Target, the uncharacterized protein YpeB from Escherichia coli O157:H7 (possibly one domain of it): MEKEQLIEIANTIMPFGKYKGRRLIDLPEEYLLWFARKDEFPAGKLGELMQITLLIKTEGLTQLVQPLKRPL

Starting nanobody (VHH): EVQLVESGGGLVQPGGSLTLSCAASGSKFDAVIGAWYRQAPGKKRELVAGIEQAAIDWYMDSVKGRFTISRDNAKNSVYLQMNSLRAEDTAVYYCAAMAQKGEPIVHMYWGQGTLVTVSS

Structure prediction before any mutation:
Amino acid sequence: MEKEQLIEIANTIMPFGKYKGRRLIDLPEEYLLWFARKDEFPAGKLGELMQITLLIKTEGLTQLVQPLKRPL
Amino acid sequence: EVQLVESGGGLVQPGGSLTLSCAASGSKFDAVIGAWYRQAPGKKRELVAGIEQAAIDWYMDSVKGRFTISRDNAKNSVYLQMNSLRAEDTAVYYCAAMAQKGEPIVHMYWGQGTLVTVSS
């Protein structure tokens, strides 16, 4: 995992769904788990970042990503 | 396959110090996040400290000012300096790393754990 992906998780905006407009790191863990349980993460880069985001949250590492947020 | 190997645990008196080391096998292991977790008997595993590749670090409140996480990228190693140890710090300490195994796959790697016992 490149540190660029951590920066992307801190700064990429969810483009659709219930939490459209939130940074990926700010998506609720349960919402991400829903995608994982159904194997329905979006294709491509967005889905990859969402999967990494879920891993960060389940392992309790969110605080290492928060400082990477840039002003919107 | 990447393996993490912890060392440095042992028995120490309250107020003492220990340095935990975690070495990763293989020169191609590029951990983006290095971390130390601990688990006391009958308790949930908890994150003690983490450090990312850009040297941003984080500590749980009860260890701030006493513990220091660091990394040495040339040696593929992560360290935890533990000072002013207390009985409450007694636990099995696990090294963990978040890293790619292949592009763009992300995985957590775990050591087997090293026991730290703090007793008078």

The site is mostly helical, with a hydrophobic surface formed by target L6, I52, L55, I56, L61 and L64. The binder initially covers it with V32 and I33 from CDR1, W58 from CDR2, M98, V106 and M108 from CDR3, and framework L47. Binder Y37 and R45 make polar contacts with target E59, while binder Q100 meets the target's N-terminus.

Numbering runs sequentially along each chain and follows no antibody scheme. All structures and binding effects here are computed, and none has been measured.

Trial 1: E52R with Q100V appears, in the prediction, highly detrimental to binding compared with the start. Binder E52 in CDR2 only grazes target L64 and L68, while Q100 in CDR3 hydrogen-bonds to the backbone of target M1. A valine side chain cannot make that bond, but the variant has no reliable pose, so neither mutation can be singled out.

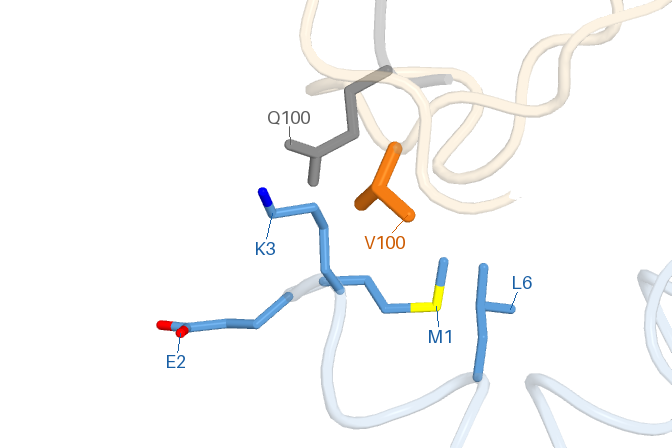
Q100V near target M1, E2, K3 and L6, with the old binder laid onto the new pose (old side chain gray, new one orange, target residues blue). Here and below, any dashes link polar atoms that lie close in one sampled model; the text follows the consensus of the predictions, so the two can differ.

Trial 2: introduced into the binder, E52T and M98L give a slightly compromised predicted affinity. T52 picks up target L6, but in CDR3, L98 touches only target L55 where methionine also reaches target I56. Binder Q100 loses its hydrogen bond too. The shorter reach of leucine may be part of the cost, and the start remains the current lead.

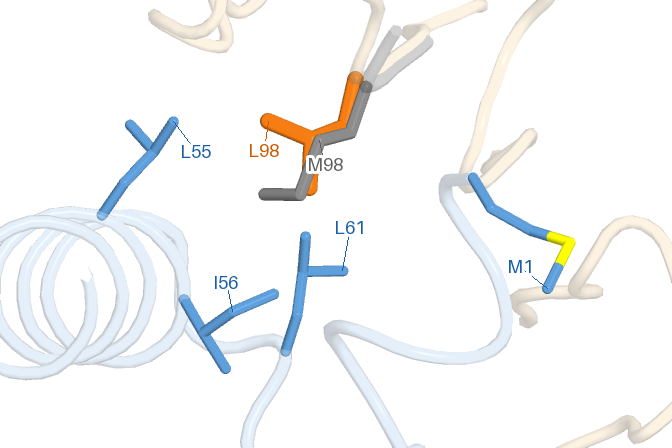
M98L beside target L55, I56 and L61.

Trial 3: in the Q100R variant, the modelled interaction with the target is preserved. Arginine still lies against target M1, trading the backbone hydrogen bond for one to target Q5. That looks like an even exchange between long polar side chains, and the mutation is not kept.

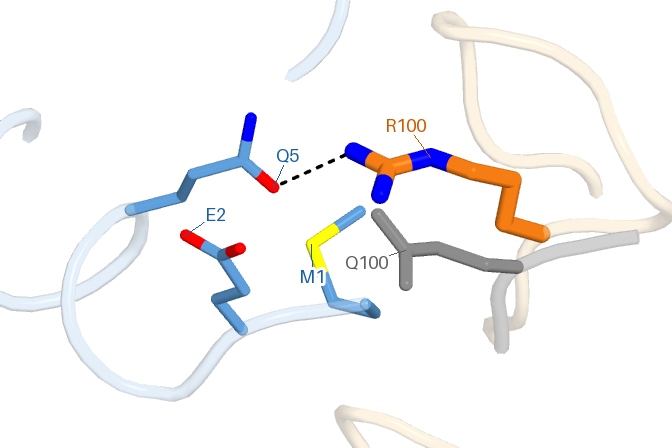
Q100R with target M1, E2 and Q5.

Trial 4 evaluates W58D with Q100R, which is predicted neither to help nor to hurt binding. D58 contacts target Q63 and L64 just as tryptophan does, and R100 rests against target M1 and E2. Since Q100R alone changes little, the large ring at binder position 58 seems dispensable in this setting. The current lead is unchanged.

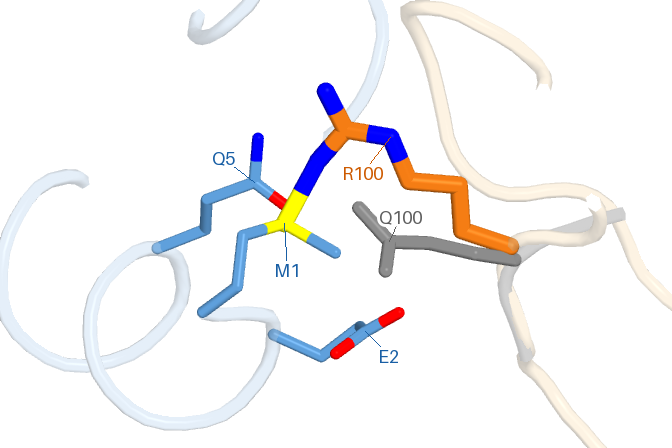
Q100R in the double mutant, with target M1, E2 and Q5.

Trial 5: the binder bearing V32Y and V106Q is expected to stick less well than the current lead. Y32 keeps valine's contacts with target M1 and L6 and adds hydrogen bonds to target Q5 and the backbone of M1 and E2. Q106 also bonds to target Q5 but gives up L55, and the salt bridge from binder R45 to target E59 disappears. The new hydrogen bonds may not repay those losses, since polar groups must shed water to form them.

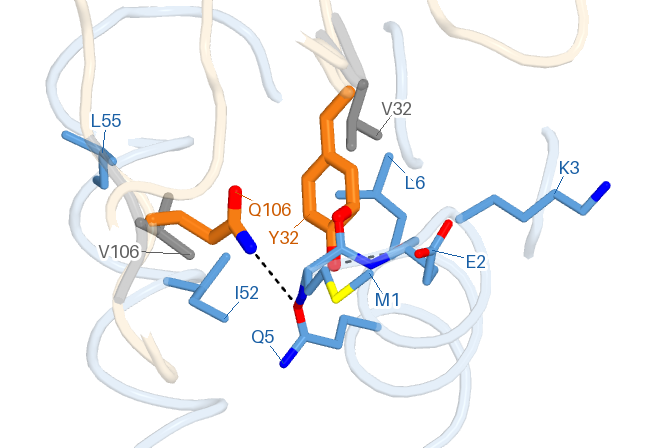
V32Y and V106Q among target M1, E2, Q5, L6, I52 and L55.

Trial 6: E52W with W58E appears severely detrimental to predicted binding. The original residues both sit by target L64, and the variant cannot be placed with confidence. Position 58 has already tolerated an acid, so suspicion falls on position 52, where tryptophan, like arginine, may be too large. That inference rests only on paired mutations.

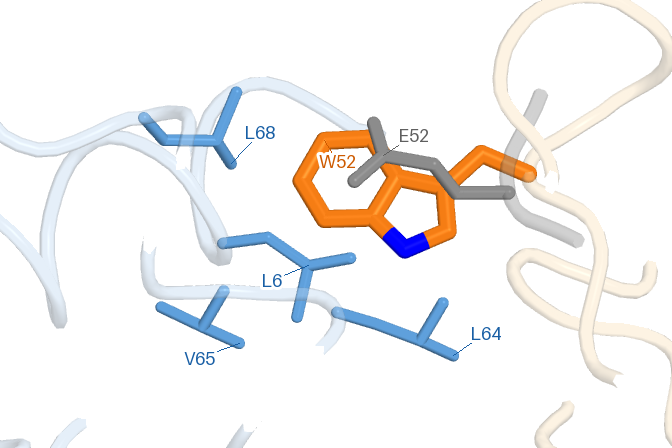
E52W near target L6, L64, V65 and L68.

Trial 7: on its own, V32W gives a slightly improved computed affinity. Valine touches target M1 and L6, whereas tryptophan spans target E2, Q5, L6 and I52. The broad ring plausibly helps by bridging the target's N-terminal helix and the helix carrying I52. Binder Q100 and V106 lose their hold on target M1, which may limit the gain. This variant becomes the current lead.

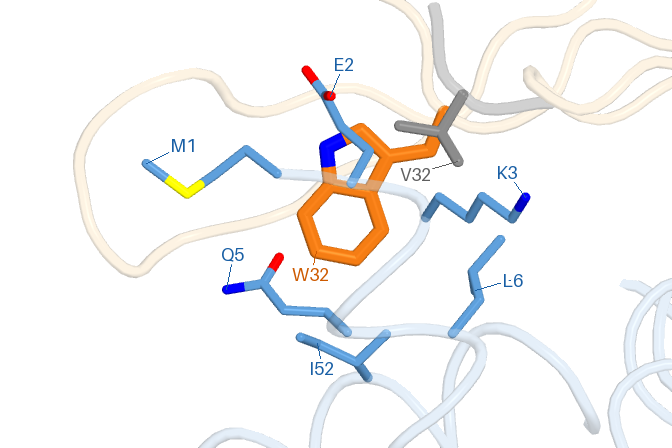
V32W among target M1, E2, Q5, L6 and I52.

Trial 8: in the W32Y, Q53Y variant, the predicted interaction is weakened. Y32 shifts toward target M1, E2 and K3, bonding to the M1 backbone but leaving L6 and I52. In CDR2, Y53 lies against target K3 and L6 where glutamine touches E2, and binder I33 loses target L6. Neither Y32 variant reaches target I52 with its ring, which suggests that tyrosine is a poor stand-in for tryptophan here.

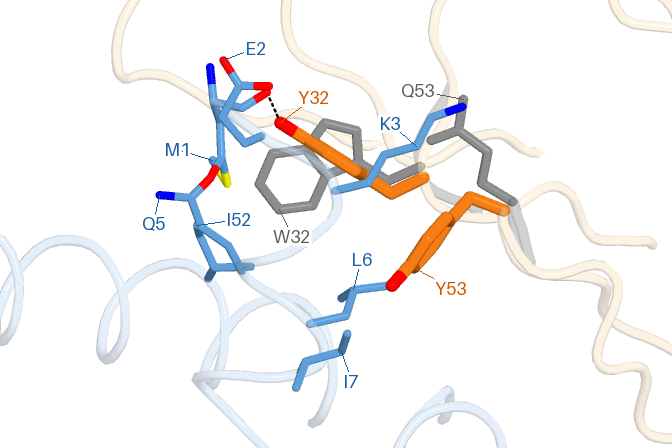
W32Y and Q53Y with target M1, E2, K3, L6 and I52.

Trial 9 tests D57L with H107A, which helps modelled binding slightly. Before and after, binder position 57 only brushes target L64, and position 107 only brushes target L55. The neighboring binder I56 gains a contact with target L64, but the mutated residues' own contacts don't explain the result. Both mutations join V32W in the current lead.

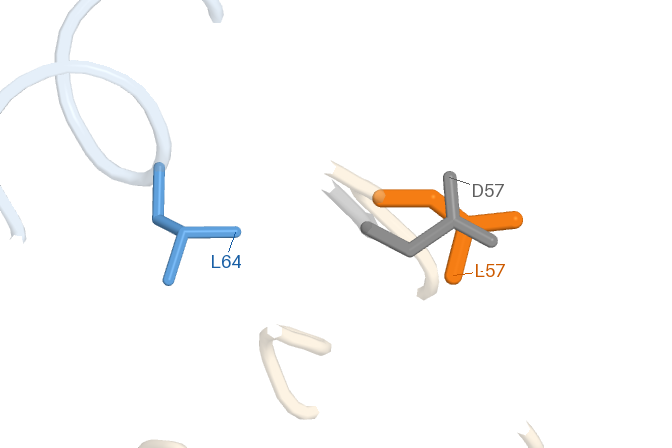
D57L beside target L64.

Trial 10: the binder carrying D30E and W32N is predicted to hold the target less well than the current lead. Position 30 makes only glancing contact with either acid. N32 hydrogen-bonds to the backbone of target E2 but gives up tryptophan's packing against target K3, Q5, L6 and I52. Losing that cover is the likelier cause.

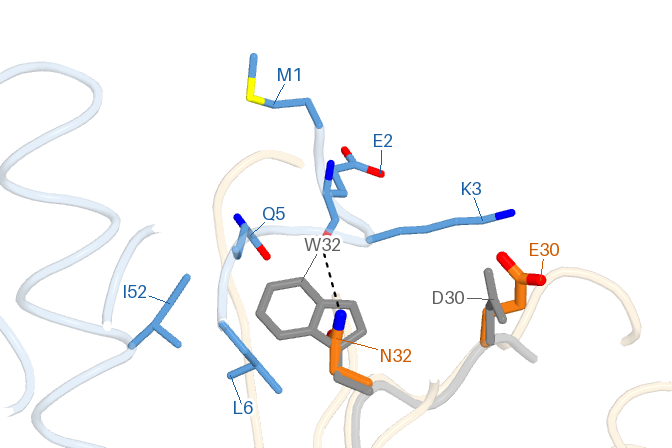
W32N and D30E near target E2, K3, Q5, L6 and I52.

Trial 11: W32S with A35M looks very damaging to computed binding. No trustworthy pose emerges, so only the old contacts offer clues. Serine is too small to span the surface that tryptophan covers, and methionine may crowd the spot where binder A35 lightly touches target L61.

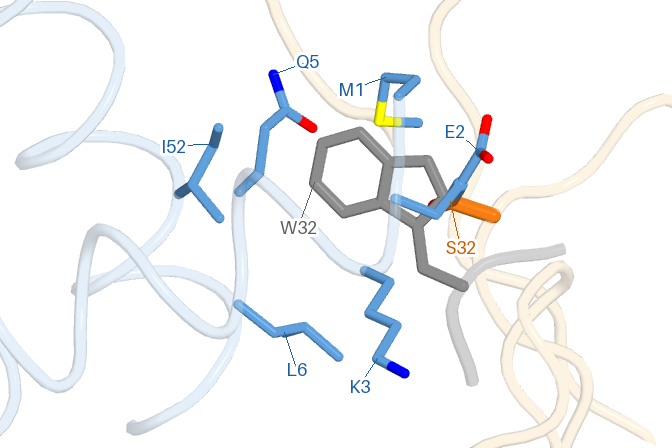
W32S with target K3, Q5, L6 and I52.

Trial 12: added to the current lead, I51F and V106I lower the predicted affinity. Binder position 51 stays at the fringe of target L64, and I106 contacts target I52 as valine does, so the extra bulk finds no new partner. Binder I56 loses target L64 while other contacts form elsewhere, which leaves the decline without a clear explanation.

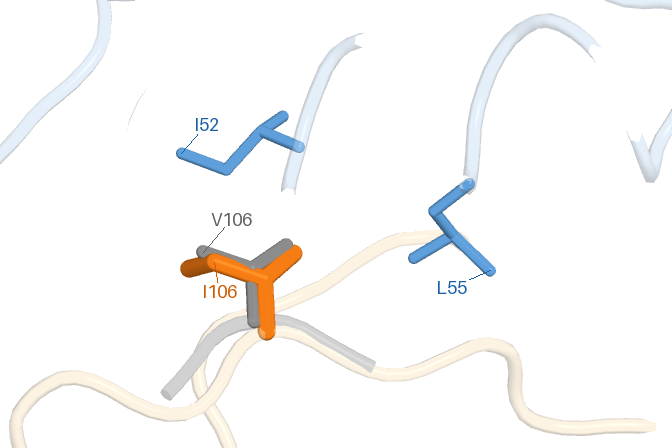
V106I beside target I52 and L55.

Trial 13: in the Q53F, A54L variant, the modelled interaction is strengthened. Binder Q53 rests only on target K3, while F53 extends to L6 and I7 as well. L54 skims target I7 and L68, where alanine has no lasting contact. Binder W32 and Q100 gain target E2, though binder I56 loses target L64 and L68.

A phenyl ring suits the aliphatic side chains of target L6 and I7 and the hydrocarbon stem of K3. That is a plausible source of the gain, although the two mutations are never separated. Both are carried into the current lead.

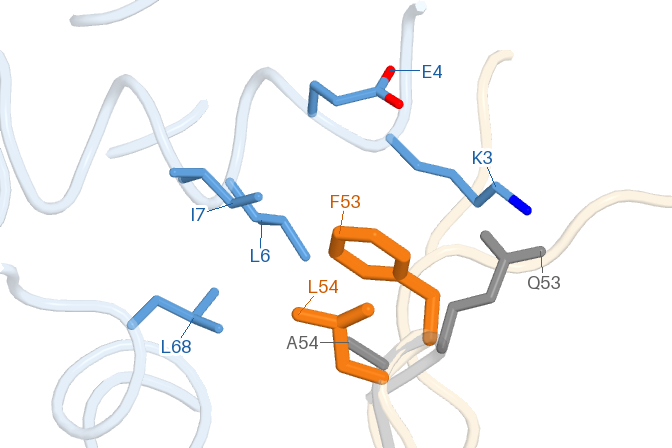
Q53F and A54L among target K3, L6, I7 and L68.

Trial 14 examines F29A with Q100R, which hurts predicted binding badly. Binder position 29 has no stable target contact either way. R100 hardly reaches target M1 and Q5, where glutamine sits against E2, and binder D30 loses its salt bridge to target K3. Since Q100R is tolerated in the starting design, F29 may be supporting the shape of CDR1, though arginine could also fit less well now that W32 is present.

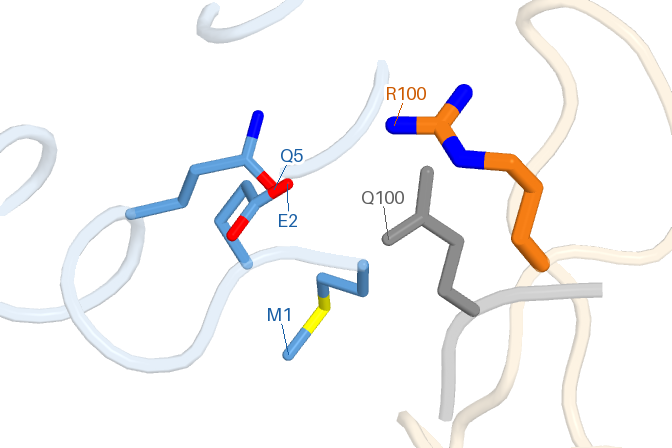
Q100R near target M1, E2 and Q5.

Trial 15: the binder bearing W32K and P104Y is expected to stick far worse than the current lead. In the lead, W32 covers target E2, K3, Q5, L6 and I52, and P104 in CDR3 rests on target E48. The variant has no dependable pose. Lysine would put a charge by a hydrophobic patch, and removing proline could loosen the loop.

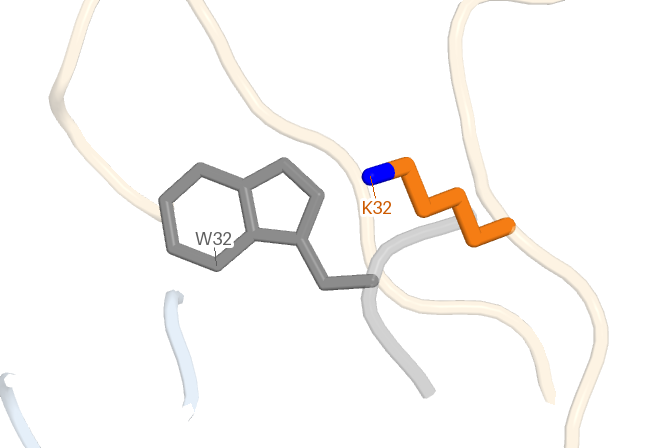
W32K with the old binder laid onto the new pose and no target residues drawn.

Trial 16: W32K with M108W also appears strongly detrimental to predicted binding. Binder M108 normally fits against target L55, E59 and L61, where a rigid ring may not replace a flexible chain. Again the complex cannot be modelled confidently. W32K is common to this trial and the previous one, making it a suspect, but it is never tested alone.

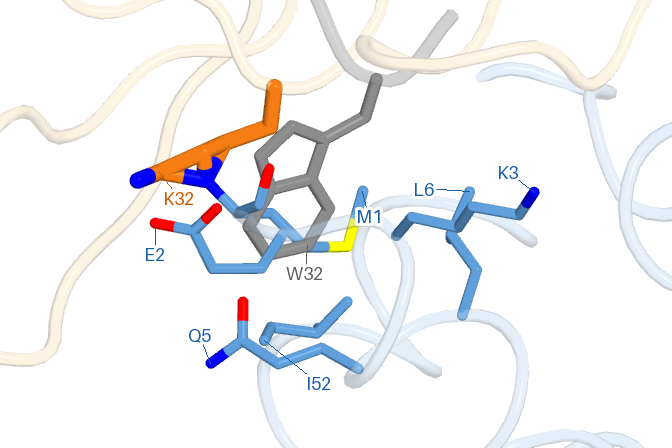
W32K with target E2, K3, Q5, L6 and I52.

The best design overall comes from trial 13 and carries V32W, Q53F, A54L, D57L and H107A. It is predicted to bind far better than the start, with moderate confidence in the modelled interface.

Final sequence: EVQLVESGGGLVQPGGSLTLSCAASGSKFDAWIGAWYRQAPGKKRELVAGIEFLAILWYMDSVKGRFTISRDNAKNSVYLQMNSLRAEDTAVYYCAAMAQKGEPIVAMYWGQGTLVTVSS

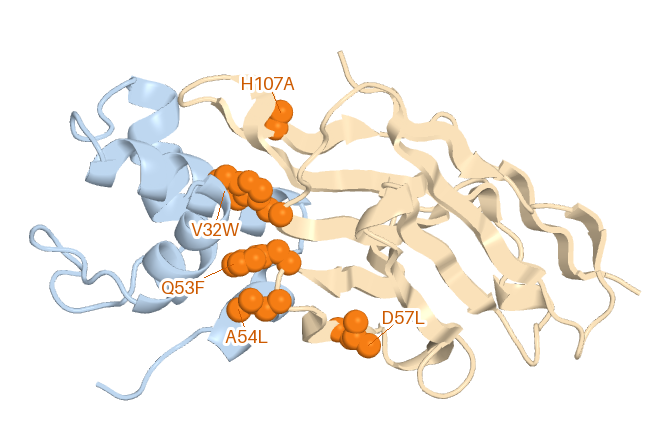
The whole final complex, with the target pale blue, the binder pale orange and the side chains that differ from the start as orange spheres.

For this target, the predictions favor broad hydrophobic cover of the N-terminal helix. That means tryptophan at binder position 32, reaching target L6 and I52, and phenylalanine at 53, accompanied by L54, lying over target K3, L6 and I7. Only W32 shows its benefit in isolation, and the L57 and A107 pair adds a little for unclear reasons.

The favored designs also keep nonpolar side chains at binder I33, L47, M98, V106 and M108 over the hydrophobic surface. Around it, binder Y37 and R45 hold target E59, and in the final design binder D30 pairs with target K3. Binder positions 58 and 100 show some latitude, at least in the starting background.

Judging from paired mutations, the predictions argue against tyrosine and small polar or charged residues at 32, bulky residues at 52, and removing F29. They also give no support to trading hydrophobic packing for extra hydrogen bonds at the target's N-terminus.